# Shaping a minibinder against Immunity protein 22

Our starting design was a helical minibinder of 83 residues, set against the bacterial Immunity protein 22. Nothing was tested at the bench: all structures and effects on binding were computed.

The target: MRKINDGTPDKISVWAGNTTKSFEGFSEYFEGLEDPDSDCGIHRDFGCKFIDTDFFVSYMTAERRIVPIEELCTEVGCNSLETERAIVERCREIGLHEGNVICYYGNATFTESDPDYRYNDMVFIGTFDDPRKRKTR

The starting binder: MLTDAELDAVARELLAAFEAEGGNLPVSPLKLVPRFKAIMERHGVSPDDFDALRRHNREAARPYRGESILTAAIKRVEREANE

The binder's P26, P29 and L30 rested on the target's F23, Y59 and E75, respectively. Its third helix formed salt bridges, from D51 to target R132 and from R58 to target E34 and D52. Its fourth helix ran from target V57 to the loop around N79 and the basic tail.

Every substitution was in the binder, and each candidate was compared with the parent, the best design up to that point.

## 1. V27M+P29A

Built from the starting design, V27M+P29A was predicted to be the stronger binder. M27 only grazed target Y59, as valine had, while A29 gave up proline's packing there and brushed target E75. Binder L30 gained target T74, and binder S68 moved its hydrogen bond to target T53, though other contacts disappeared. Removing the rigid proline may have let the binder resettle. This became the parent.

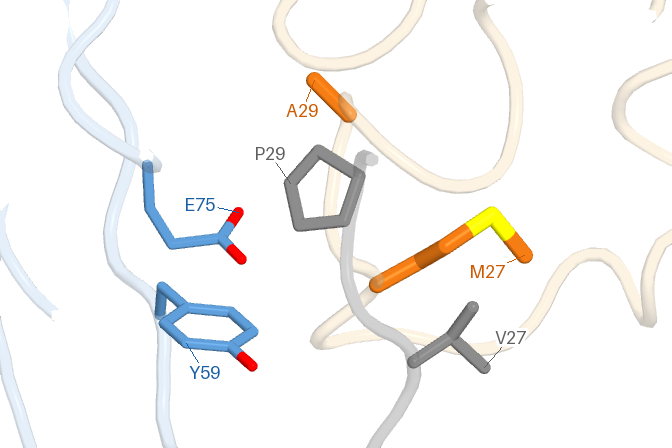
P29A and V27M beside target Y59 and E75, with old side chains gray, new ones orange and target residues blue. Dashes in these pictures mark polar contacts in a single prediction; the text follows the consensus of the predictions, so the two can differ.

## 2. L30Q+E83Y

L30Q+E83Y was expected to leave the binder less able to bind. Leucine had packed on target T74 and E75, whereas the polar glutamine kept only T74. Y83 merely brushed target K133, apparently offering little in return.

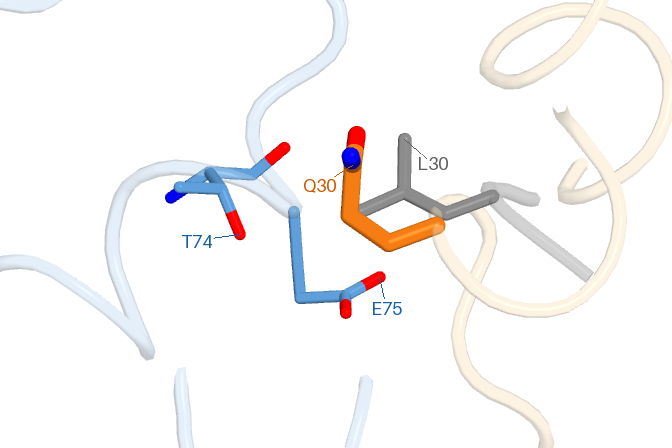
L30Q with target T74 and E75.

## 3. L25F+R79Y

L25F+R79Y engaged the target far less strongly than the parent in the model, and no reliable pose emerged. L25 had packed on target F23, while R79 had lain along target N79 and S80 and paired with E84. Tyrosine lacks the charge for that salt bridge, though either substitution could have been responsible.

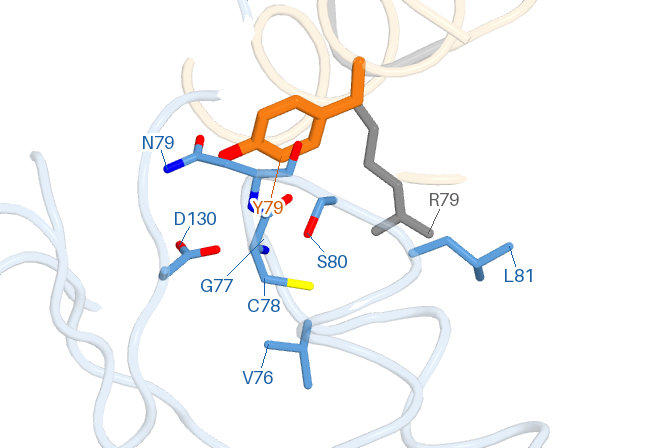
R79Y, laid onto the parent's pose, near target N79, S80 and L81.

## 4. N24E+K75R

N24E+K75R came out as the stronger predicted binder. Position 24 made no lasting contact before or after. K75 had hydrogen-bonded to the backbone of target G77; arginine instead reached target D54, adding a salt bridge to a backbone hydrogen bond, and packed on F55. Its broad guanidinium group can serve several partners at once, probably outweighing binder S68's lost hydrogen bond. Both substitutions were carried forward.

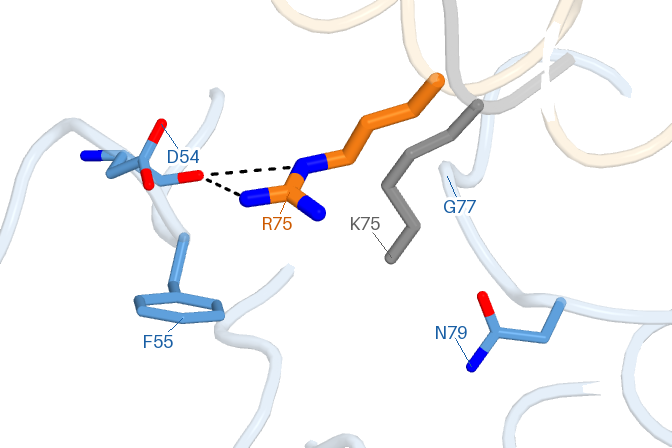
K75R with target D54, F55 and G77.

## 5. L30S+R75K

L30S+R75K was computed to leave the binder much less able to bind. Little serine scarcely reached target T74 and E75, where leucine had packed. Lysine gave up target D54 and F55 and only skimmed G77. Two separate patches had loosened together, which may explain the size of the drop.

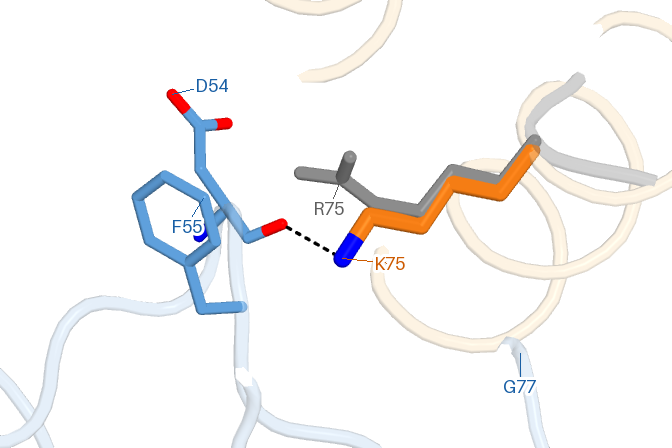
R75K with target D54, F55 and G77.

## 6. L25W+E83Q

L25W+E83Q was predicted to engage the target far more weakly than the parent. Yet tryptophan kept leucine's contact with target F23 and added S27 and S58, Q83 grazed target L81, and binder R79 gained a hydrogen bond to target C78. These contacts did not explain the loss; touching more of the target was no guarantee of improvement.

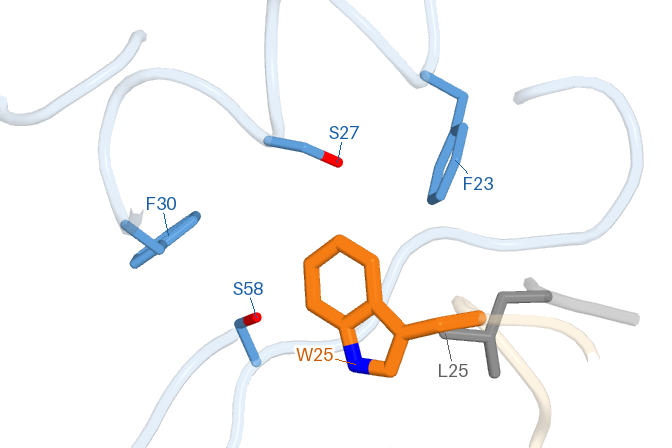
L25W among target F23, S27, F30 and S58.

## 7. N82H+E83D

N82H+E83D was modelled as much the weaker binder. Histidine packed on target K133 as asparagine had, and D83 formed a salt bridge with that lysine, where E83 had lacked a steady partner. Exposed salt bridges often contribute little because water competes for them, but the large decline remained unexplained.

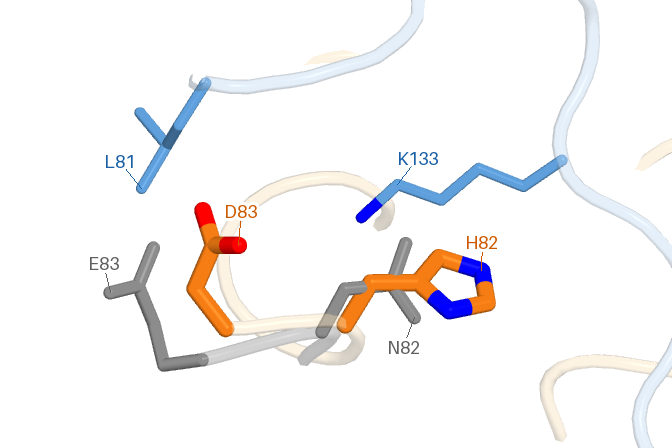
N82H and E83D near target L81 and K133, with the old binder laid onto the new pose.

## 8. L25F+L30K+E83H

L25F+L30K+E83H was expected to leave the binder far less able to bind, and its placement was uncertain. It replaced both the leucine on target F23 and the leucine on target T74 and E75, while E83 had held no steady contact. Lysine might seem a natural partner for E75, but this combination showed no benefit.

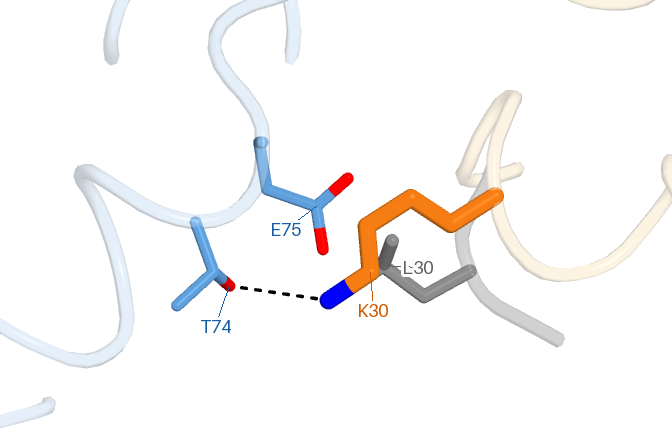
L30K beside target T74 and E75.

## 9. S68T+I69A

S68T+I69A engaged the target much less strongly by prediction, with no dependable pose. S68 had packed on target V57, and I69 had lightly touched V57 and S58. Threonine's extra branch may have crowded that strand, or losing isoleucine may have weakened the binder's own packing.

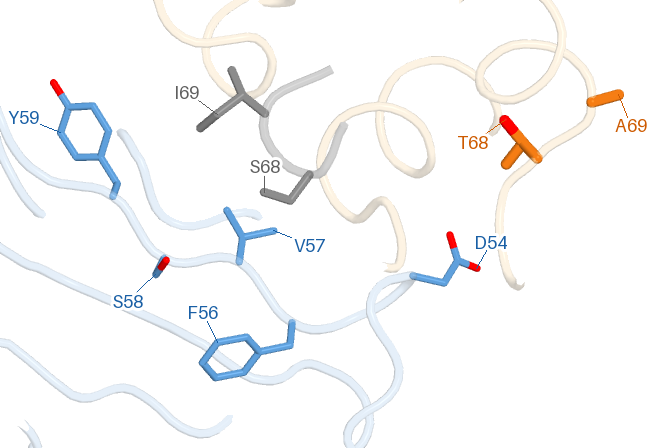
S68T and I69A, laid onto the parent's pose, along target F56, V57 and S58.

## 10. R54Y+S68L+R79W

R54Y+S68L+R79W was the weaker predicted binder by a wide margin, and could not be placed reliably. The binder's R54 and R79 had formed salt bridges with target D54 and E84, which neutral rings cannot do. Leucine also added bulk where S68 had met target V57. Any of these could have contributed.

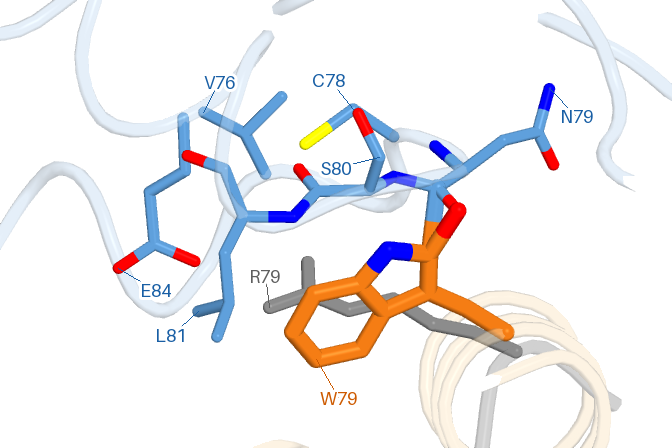
R79W near target N79, S80, L81 and E84.

## 11. A81R+E83R

A81R+E83R was computed to leave the binder much less able to bind, without a trustworthy pose. Neither original residue had held a steady contact. The new arginines, however, put positive charge near the target's K133, K135 and R137, so repulsion was a plausible cause.

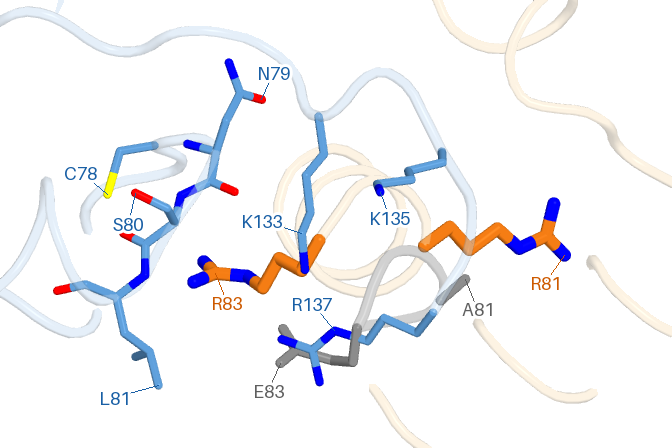
E83R and A81R near target L81, K133, K135 and R137.

## 12. L30I+R58E+E83I

L30I+R58E+E83I engaged the target less strongly than the parent in the model. R58 had bridged to target E34 and D52; glutamate instead faced like charges on both, and on D54. Branched I30 kept target T74 but lost E75, while I83 gained packing on target K133. Charge reversal at the acidic patch seemed the likeliest cost.

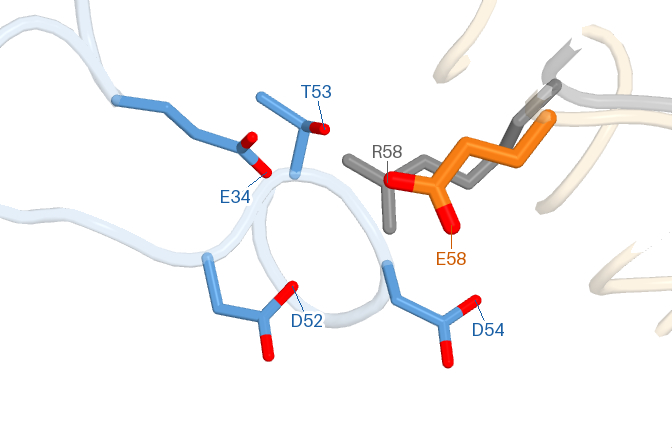
R58E facing target E34, D52 and D54.

## 13. R75A+R76P

R75A+R76P was predicted to be far the weaker binder, and no convincing pose was found. Alanine could not supply R75's bonds to target D54 or its packing on F55. Proline replaced R76, a hydrogen-bond donor to the backbone of target T74, and may also have kinked the fourth helix.

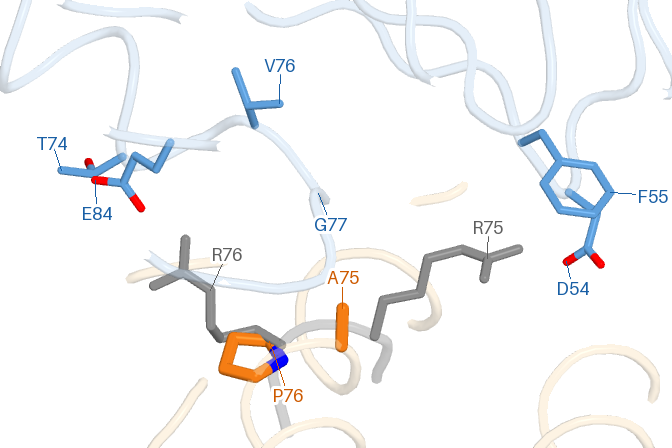
R75A and R76P, laid onto the parent's pose, near target D54, F55 and T74.

## 14. R75K+R76N

R75K+R76N was expected to leave the binder much less able to bind. N76 preserved the hydrogen bond to target T74, but K75 left target D54 and F55 for E84, C78 and the backbone of C73, T74 and V76. The pose shifted, pulling binder P26 off target M60 and binder L30 off T74 and E75. Lysine's new bonds apparently could not repay those losses.

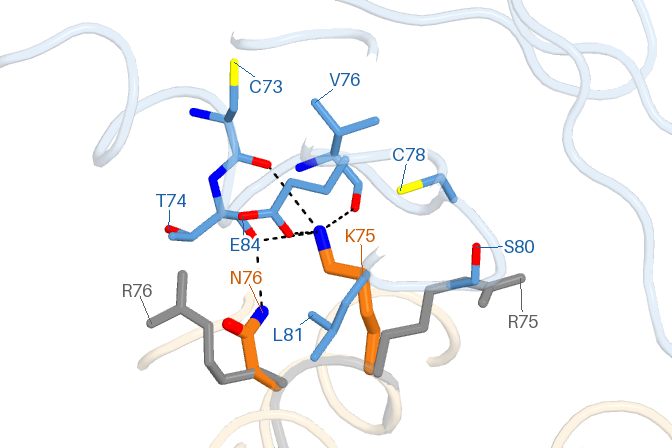
R75K and R76N near target C73, T74, V76 and E84, with the old binder laid onto the new pose.

## 15. L30F+R79Y+A81S

L30F+R79Y+A81S was modelled as engaging the target far less strongly, with its pose unresolved. A81 had lacked a steady partner, but L30 had packed on target T74 and E75, and R79 had paired with target E84. As with the earlier rings at position 79, losing that salt bridge was a possible cause, though never tested alone.

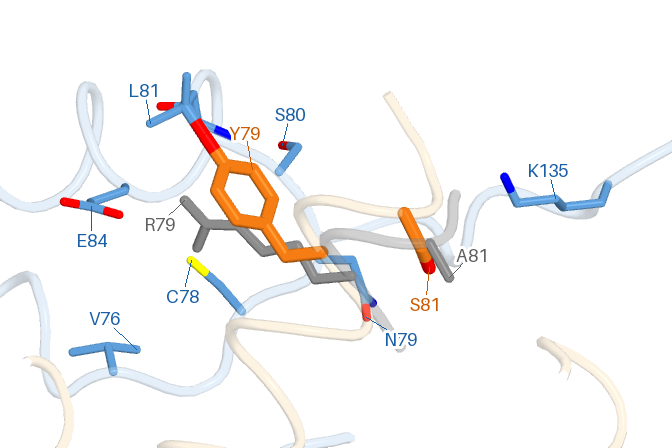
R79Y and A81S near target N79, L81, E84 and K135.

## 16. D49E+E67V+T71G

D49E+E67V+T71G emerged as the stronger predicted binder. None of the new residues held a steady contact, whereas E67 and T71 had grazed target T53 and D54. Binder S68 and R76 gained hydrogen bonds to the backbone of target F56 and V76, respectively, while binder A29 lost its bond to E75 and binder R75 its packing on F55. Removing charge and bulk near the acidic loop may have helped the helix settle. This became the parent.

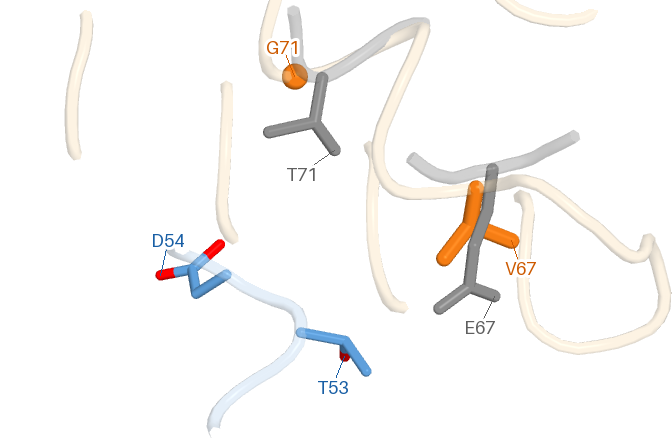
T71G and E67V beside target T53 and D54.

## 17. R75D+A81V

R75D+A81V was computed to leave the binder far less able to bind. Aspartate lost arginine's hydrogen bond to the backbone of target D54, and position 81 merely grazed target K135 instead of R137. Binder R58 also lost target D52, and binder R76 lost V76. A short acid probably suited this acidic neighbourhood poorly.

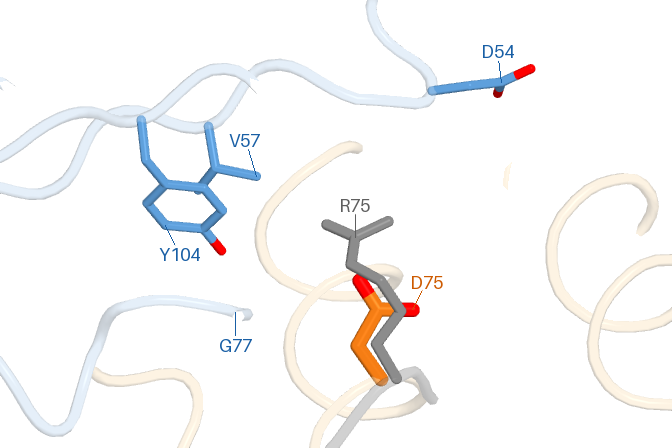
R75D with target D54, V57, G77 and Y104.

## What this target wanted

The best design was candidate 16, carrying N24E+V27M+P29A+D49E+E67V+T71G+K75R. It was predicted to bind far better than the start, with a confidently modelled interface.

Its sequence: MLTDAELDAVARELLAAFEAEGGELPMSALKLVPRFKAIMERHGVSPDEFDALRRHNREAARPYRGVSILGAAIRRVEREANE

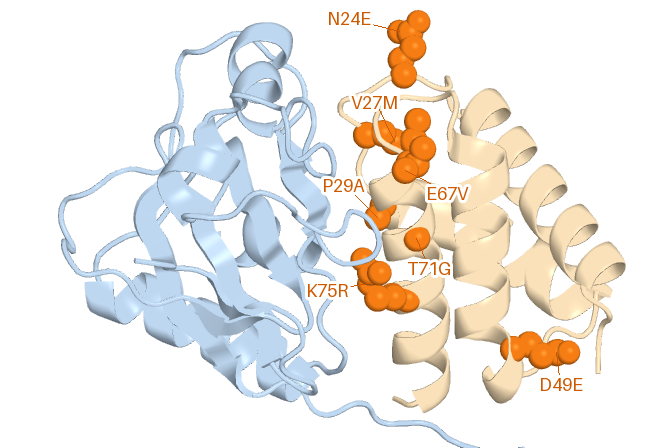
The whole final complex, with the target pale blue, the binder pale orange and side chains that differ from the start as orange spheres.

Because substitutions always came together, no position's contribution was isolated. Still, the predictions favored arginines along the interface: binder R58 against target E34 and D52, R54 and R75 at the backbone of D54, R76 at the backbone of T74 and V76, and R79 along N79 to L81 and paired with E84. Binder R65 met target E31, while the acidic binder residues D51 and E78 met target R132.

They also favored moderate nonpolar side chains, with binder L25 and P26 on target F23 and L30 on T74 and E75, and a small serine at binder position 68 beside the target's strand. At the binder's end, N82 lay on target K133 and R134, and E83 on L81.

What the predictions argued against was aromatic bulk at binder positions 25 and 79, acids at 58 and 75, proline at 76, the tested replacements for L30, S68 and E83, and positive charge facing the target's basic tail.